# Nanobody mutations against the exodeoxyribonuclease 7 small subunit

The nanobody covers a largely hydrophobic, acid-edged surface formed by two helices and their connecting loop on the exodeoxyribonuclease 7 small subunit from Cyanophyceae. Every structure and outcome here is computed, and none comes from an experiment.

Target sequence: MSDSTRTSRRKSASVPNQEAWNYEVTVAKVEAIVNKIESGEMELASVFDEFNAAIEYLRQCENFLAQKRQQMNLVIHTLAEETESF

Starting nanobody, numbered sequentially rather than by an antibody scheme: QVQLVESGGGLVQAGGSLRLSCAASGRTVEIFLTGWFRQAPGKERDIVAAIAWRNGQTYYADSVKGRFTISRDNAKNTVYLQMNSLKPEDTAVYYCNALFLDGPSGDGYVSWGQGTQVTVSS

Predicted structure:
Amino acid sequence: MSDSTRTSRRKSASVPNQEAWNYEVTVAKVEAIVNKIESGEMELASVFDEFNAAIEYLRQCENFLAQKRQQMNLVIHTLAEETESF
Amino acid sequence: QVQLVESGGGLVQAGGSLRLSCAASGRTVEIFLTGWFRQAPGKERDIVAAIAWRNGQTYYADSVKGRFTISRDNAKNTVYLQMNSLKPEDTAVYYCNALFLDGPSGDGYVSWGQGTQVTVSS
């Protein structure tokens, strides 16, 4: 049986379990927009469009951080309850 | 929560000048981008000028090039718009905004000011 057509099953699986959204990727998109604007090579209309895109990406990052703070507060509360069981 | 406060608007004759200020207050802030926008009655809000805070790169709408200058004062967390050779078509409510990339507590976002009226009479 010839498997020569299957040269490799190595899909780029560096993060195959990541869904569609990732915090670090989204921050990188905002940074890229900022860097592009700082280059001075954009049209003003494009600056406005990229600015709006960065706003949406930043909102996503803010929601993620808010969720993580809520998770951390729950852990802290749980630990405090355990110490008071005496 | 960062608050932006615009000031410096008013009534001026055509050919005159005004200097708008946009001051960030509240918590300590790290601003990445600031823009000035304007909205005339019945019109959509248009970008007028923008400044990148890290390196001072500026952008201007064609309608204001050579007449308006955006600048910043990092020590005061304030952005300025020097408006010279004003025309009646510059009449609008002017708004500033700021984009924060790194809000350490997750409070970074776009913040808009309340607006300041500029009226240019003929």

At the start, binder framework residues F37 and I47 cover target F48, while binder L33, N97 and L99 surround target F51. CDR2 meets the target around E38 and the loop. Each mutant is built on and compared with the template, meaning the best design so far.

## L33V/R54S/G108S/Y109E

L33V/R54S/G108S/Y109E ranks far worse than the starting design, and no reliable complex is predicted. In the template, binder L33 lies against target I37 and F51, binder R54 bonds to target N35 and E38, and binder Y109 rests on target E62. Removing a salt bridge and placing an acid beside E62 could both hurt, but the effects cannot be separated.

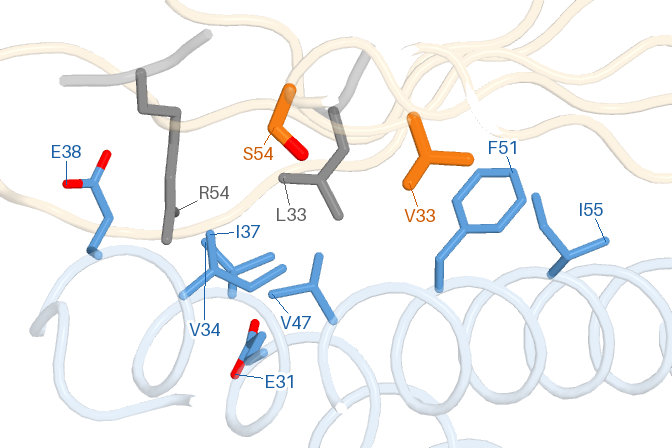
L33V and R54S near target I37, E38 and F51, with old side chains in gray, new ones in orange and target residues in blue. Throughout, dashed lines are the polar contacts of just the one model drawn; the text counts only contacts that most of the models share.

## G108S

G108S alone ranks about level with the template, which is kept. The CDR3 glycine only grazes target E62, whereas serine hydrogen-bonds to it through the backbone, with no evident benefit.

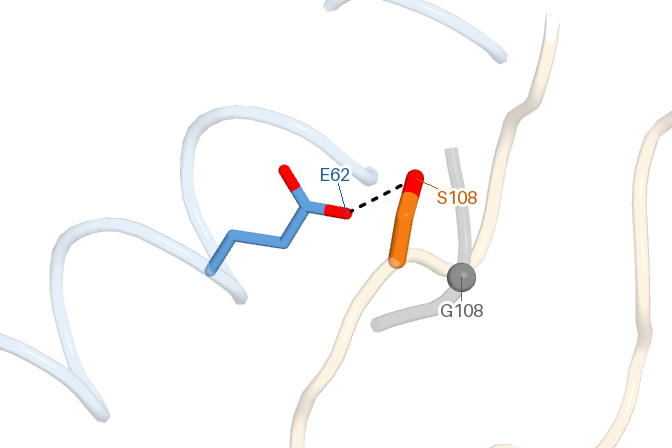
G108S beside target E62.

## T58P

T58P is favored by the calculation and becomes the template. Neither residue at this CDR2 position keeps up a contact with the target. Elsewhere, binder F32 gains contact with target I37, and binder N97 leaves target F51. Proline may restrain the backbone next to binder Y59, though the contacts offer no direct explanation.

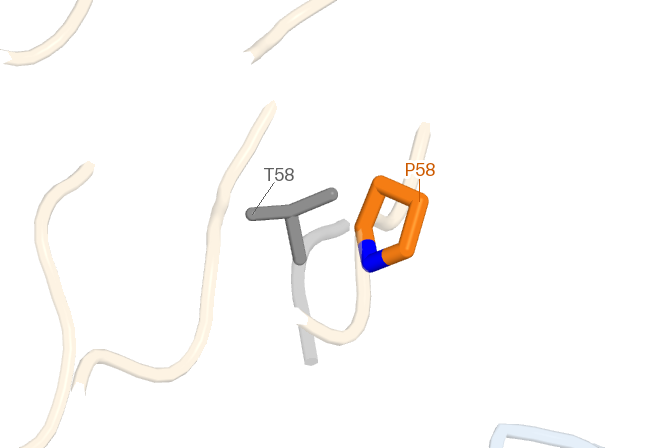
T58P, with no target residue near enough to draw.

## Y59E/F100W

The calculation strongly disfavors Y59E/F100W and finds no dependable pose. In the template, binder Y59 hydrogen-bonds to the backbone of target I37 and G40 and nestles against M42, L44 and V47. Glutamate would put a charge in that hydrophobic niche, a plausible cause of the drop. Binder F100 only skims target F51 and I55, but a bulkier tryptophan could also disturb CDR3.

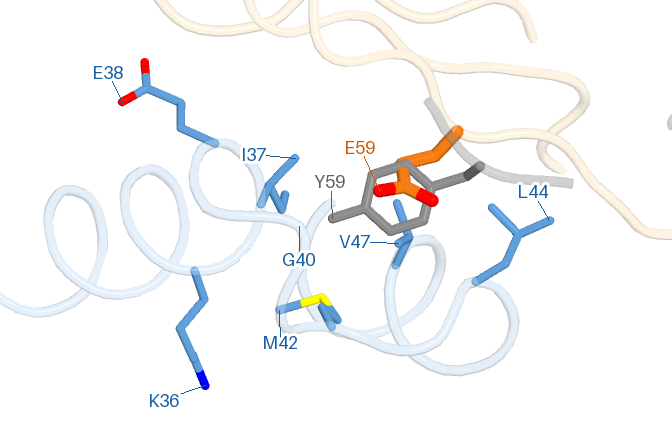
Y59E among target I37, G40, M42, L44 and V47.

## F32Q/L33V/A52V

F32Q/L33V/A52V ranks higher, and all three mutations are carried forward. In CDR1, Q32 keeps the phenylalanine's contact with target F51 but gives up V34 and I37, while V33 reaches target F48 as well as F51. In CDR2, V52 brushes target I37, E38 and F51, where alanine brushes only E38. Binder D107 also gains a salt bridge to target R59. Smaller CDR1 side chains may let the helix settle differently, but no single mutation can be credited.

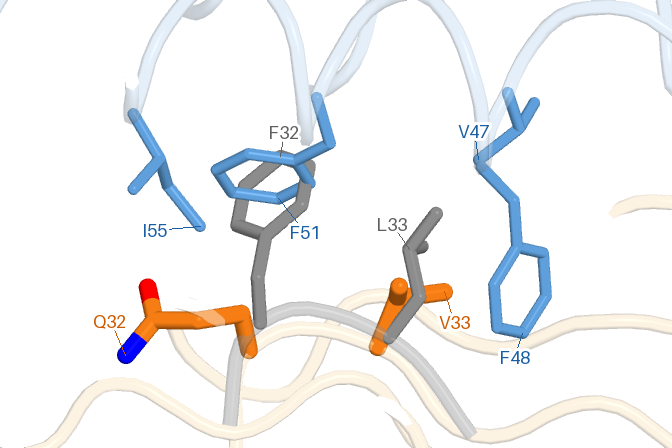
F32Q and L33V near target F48 and F51, with the old binder laid onto the new pose.

## V29F/R54S/G108S

V29F/R54S/G108S ranks lower and is dropped. Binder position 29 has no lasting target contact either way. S54 replaces the salt bridge to target E38 with a hydrogen bond, while S108 bonds to target N52 and leans on I55. Losing the charge pair may outweigh what CDR3 gains.

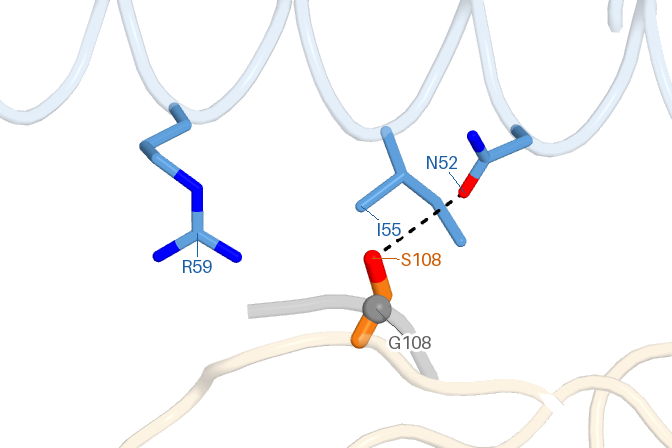
G108S with target N52, I55 and R59.

## N97Y/V110Y

N97Y/V110Y ranks better and is the new template. In CDR3, Y97 turns a glancing contact with target F48 into a full one. Binder V110 makes no sustained contact, but Y110 lies against target F48 and N52 and hydrogen-bonds to D49 and the F48 backbone. Binder A50 now meets F48 too. Tyrosine seems suited to this patch, offering a ring to the phenylalanine and a hydroxyl to nearby polar groups, although neither mutation is tested alone.

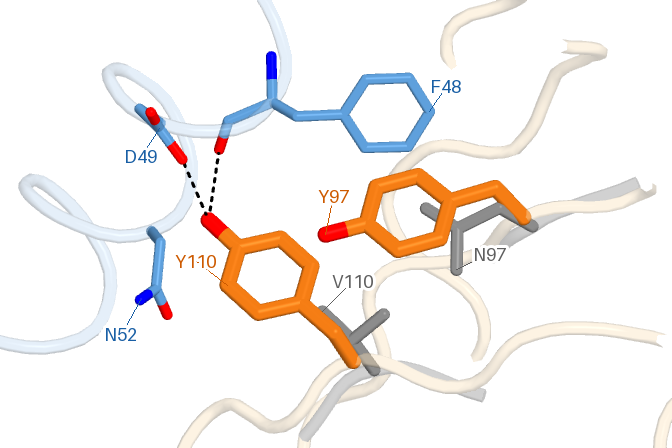
V110Y and N97Y around target F48, D49 and N52.

## G103D/G108S

G103D/G108S leaves the ranking essentially unchanged and is not adopted. Binder position 103 stays out of the interface as either residue. S108 again hydrogen-bonds to target N52 and sits against I55, both of which glycine hardly reaches, so added contacts need not raise the rank.

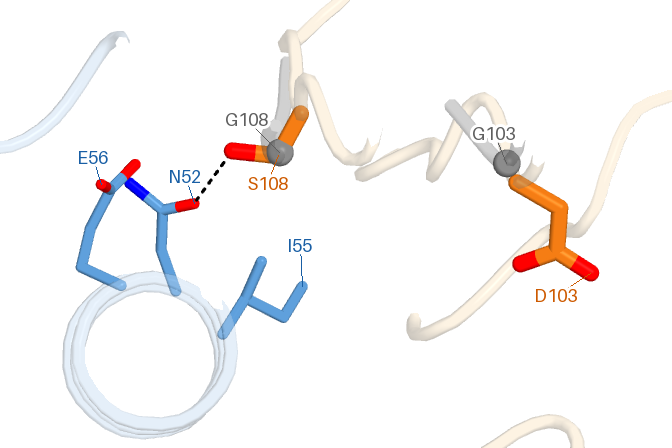
G108S and G103D, shown with target N52, I55 and E56.

## T34A/F100L/D107E/G108S

The calculation favors T34A/F100L/D107E/G108S, which takes over as the template. Binder A34, like threonine, is marginal to target F48, and L100 loses a faint contact with target I55. E107 gives up the salt bridge to target R59, which instead bonds to the backbone of binder G106. S108 engages target N52 and I55, and binder Q32 also reaches I55. Since G108S brings no gain in earlier mutants, the benefit probably depends on the other mutations or on the combination.

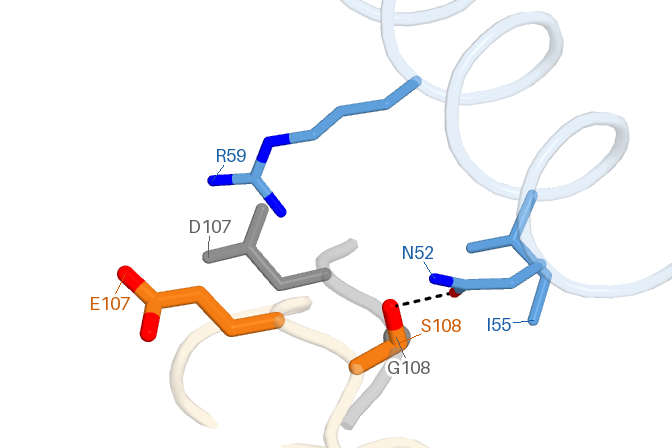
G108S and D107E beside target N52, I55 and R59.

## R54H/Q57F/Y110W

R54H/Q57F/Y110W ranks much lower, with no trustworthy pose to inspect. Histidine, shorter and mostly neutral, is unlikely to preserve the salt bridge to target E38. Phenylalanine replaces a glutamine lying along the polar stretch of target E38, S39 and G40, and tryptophan lacks the tyrosine hydroxyl suited to target D49. Any of these could contribute.

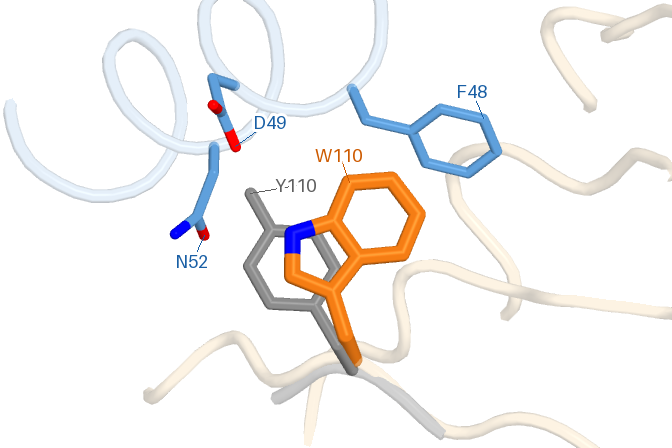
Y110W near target F48, D49 and N52, with the mutant laid onto the template's pose.

## V33I/Y59W/E107L/Y110F

V33I/Y59W/E107L/Y110F is heavily disfavored by the calculation, and the binder is modelled in a different pose. W59 leaves the target loop for F51, N52 and I55, and F110 moves to a patch that includes target Y23, V27 and L58. I33 trades target F48 for V34, and L107 loses touch with target R59. Both tyrosine hydroxyls are gone, which suggests that their hydrogen bonds help set the template's orientation.

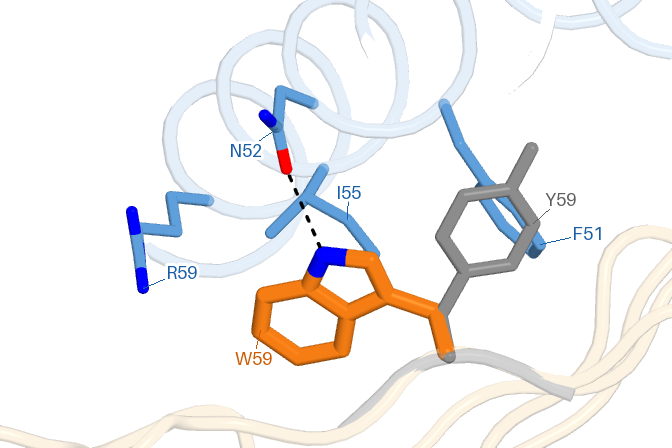
Y59W with target F51, N52 and I55, with the old binder laid onto the new pose.

## G35Q/N55D/L99R/G106Y

G35Q/N55D/L99R/G106Y ranks far below the template and cannot be placed on the target with confidence. Binder L99 normally rests against target F51, N52 and I55, where arginine would probably bury a charge. N55D puts an acid beside target E38, G35Q adds bulk near target F48, and G106Y may distort the backbone that bonds to target R59. Which matters most is unresolved.

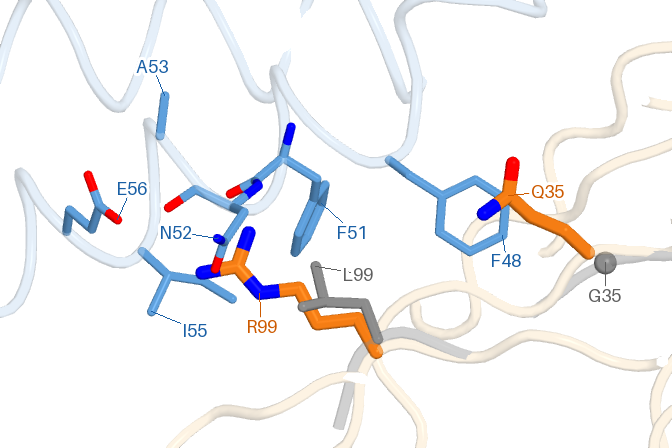
L99R and G35Q near target F48, F51 and I55, with the mutant laid onto the template's pose.

## A34I/A98L/S105L

A34I/A98L/S105L ranks worse, so the template stands. Despite their size, I34 and L98 remain on the fringe of target F48, and L105 only skirts target R59 and E62. Binder V33 gains target V47, while binder A50 loses F48. The extra bulk may shift the binder without adding useful interface.

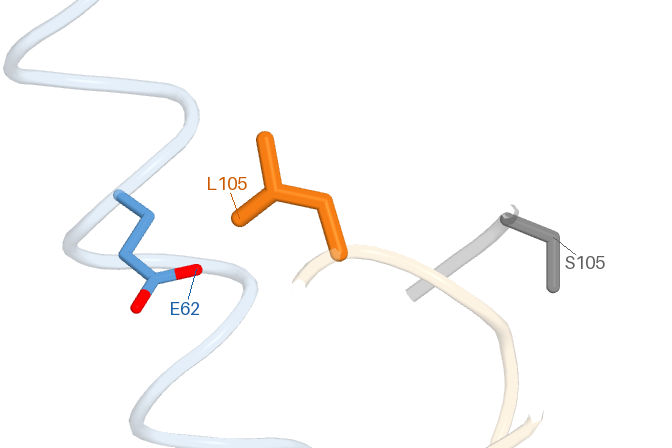
S105L near target E62, with the old binder laid onto the new pose.

## V52F/Y59F/Y97H/L99F

V52F/Y59F/Y97H/L99F is disfavored by the calculation. F52 makes fuller contact than valine, spanning target V34, I37, E38 and F51, and H97 still meets target F48. F59 keeps its hydrophobic neighbors but loses the hydrogen bonds to the target backbone, and F99 loses target N52. Elsewhere, binder F37 replaces A50 against target F48, binder S108 replaces G106 at target R59, and binder Q32 leaves target I55. The missing Y59 hydroxyl is one plausible cost among several.

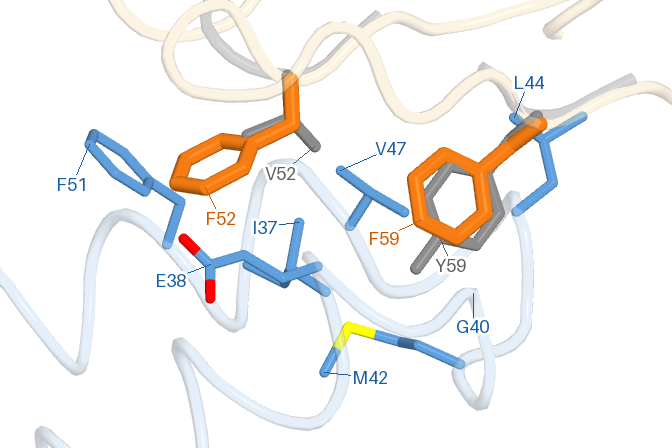
Y59F and V52F among target I37, E38, G40, M42 and F51.

## V52A/Y110T

V52A/Y110T ranks far lower and yields no convincing complex. Threonine is probably too short to reproduce the contacts of binder Y110 with target F48, D49 and N52, and alanine trims a side chain in light contact with target I37, E38 and F51. Earlier templates dock with A52 and a small V110, however, so these contacts do not fully explain the size of the drop.

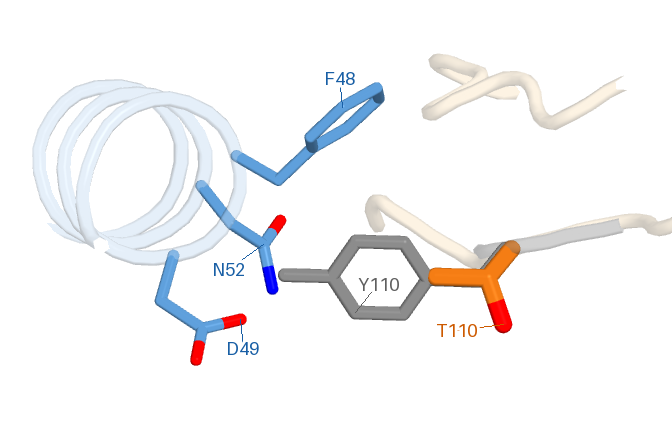
Y110T near target F48, D49 and N52, with the mutant laid onto the template's pose.

## G35L/R54I/Y110W

The calculation sharply disfavors G35L/R54I/Y110W and leaves its pose uncertain. Isoleucine cannot form the salt bridge to target E38, leucine may crowd target F48, and tryptophan may not fit where binder Y110 bonds to target F48 and D49. As before, Y110W comes with other mutations, so its own cost is unknown.

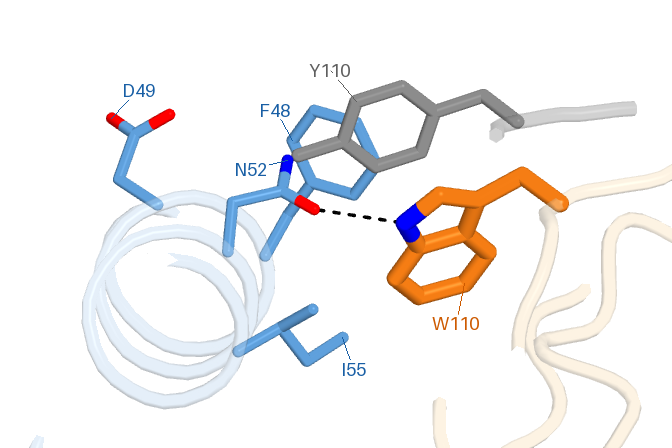
Y110W with target F48, D49, N52 and I55.

## V33I

V33I ranks about the same as the template, and valine is retained. Isoleucine keeps target F48 and F51 and adds V47. This CDR1 position apparently tolerates the extra carbon, so V33I alone is unlikely to explain the earlier change of pose.

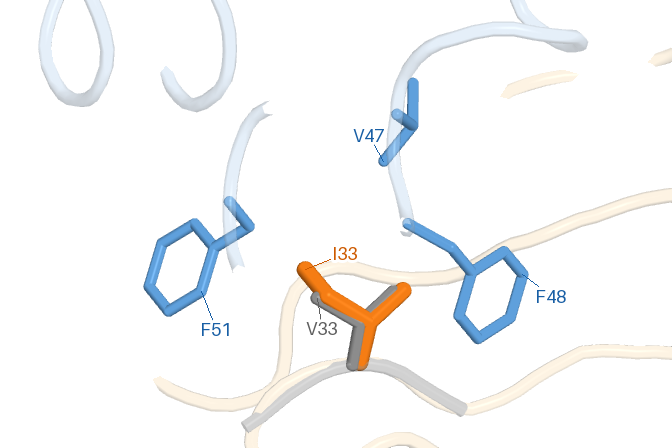
V33I against target V47, F48 and F51.

## Q32W/N55K/Y59F

Q32W/N55K/Y59F ranks much worse. W32 touches target F51 and I55, as glutamine does. K55 gains a salt bridge to target E38 but loses the hydrogen bond to its backbone. F59 loses its hydrogen bonds and its contacts with target G40 and M42. Binder Q57 also withdraws from target E38 and S39, and binder S108 no longer bonds to target N52. The new charge pair seems not to make up for a looser fit around the loop.

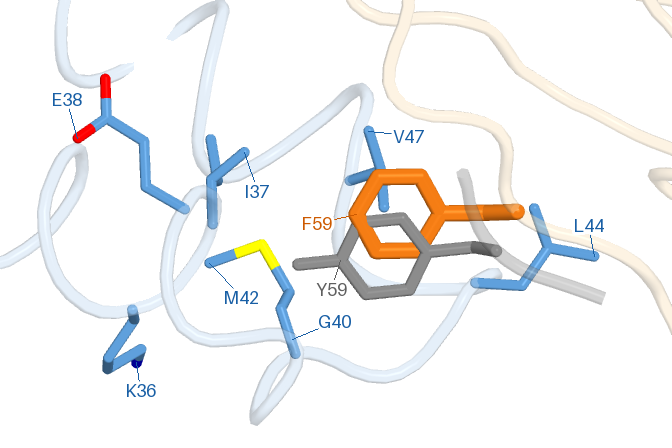
Y59F with target I37, G40, M42, L44 and V47.

## F32Q/L33V/T34A/A52V/T58P/N97Y/F100L/D107E/G108S/V110Y

The best design overall is the template established by T34A/F100L/D107E/G108S, which also carries T58P, F32Q/L33V/A52V and N97Y/V110Y. It ranks far higher than the start, and its interface is predicted with confidence.

Final nanobody: QVQLVESGGGLVQAGGSLRLSCAASGRTVEIQVAGWFRQAPGKERDIVAAIVWRNGQPYYADSVKGRFTISRDNAKNTVYLQMNSLKPEDTAVYYCYALLLDGPSGESYYSWGQGTQVTVSS

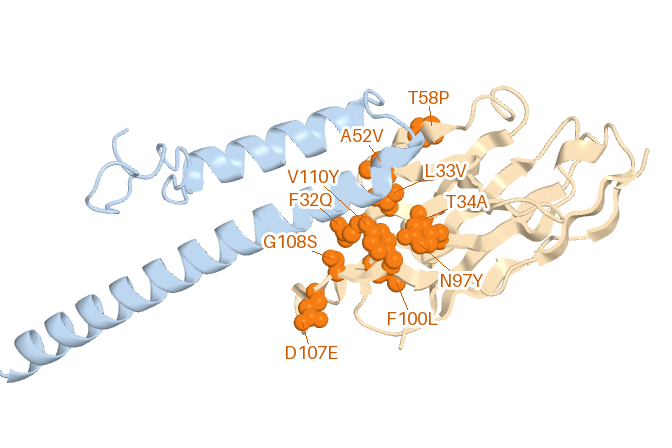
The whole final complex, with the target in pale blue, the binder in pale orange and side chains that differ from the start as orange spheres.

## What the predictions favor

At target F48, F51 and I55, the predictions favor a close-fitting, uncharged cover, supplied by binder Q32, V33, I47, A50, Y97 and L99. Isoleucine does about as well as valine at position 33.

On either side, they favor tyrosines that combine ring contact with hydrogen bonding: binder Y59 at target I37 and G40, and binder Y110 at target F48 and D49. Target E38 is best served by the positive charge of binder R54, with neutral, polar N55 and Q57 alongside. Proline at binder position 58 helps without a steady contact of its own. Binder G106 and S108 add hydrogen bonds to target R59 and N52, though neither is shown to help alone.

The predictions disfavor mutants that replace binder R54, Y59 or Y110, put charge at positions 55, 59 or 99, or add bulk at 34, 35 or 98 near target F48. These warnings all come from combined mutations, so they are firmer as a pattern than for any single residue.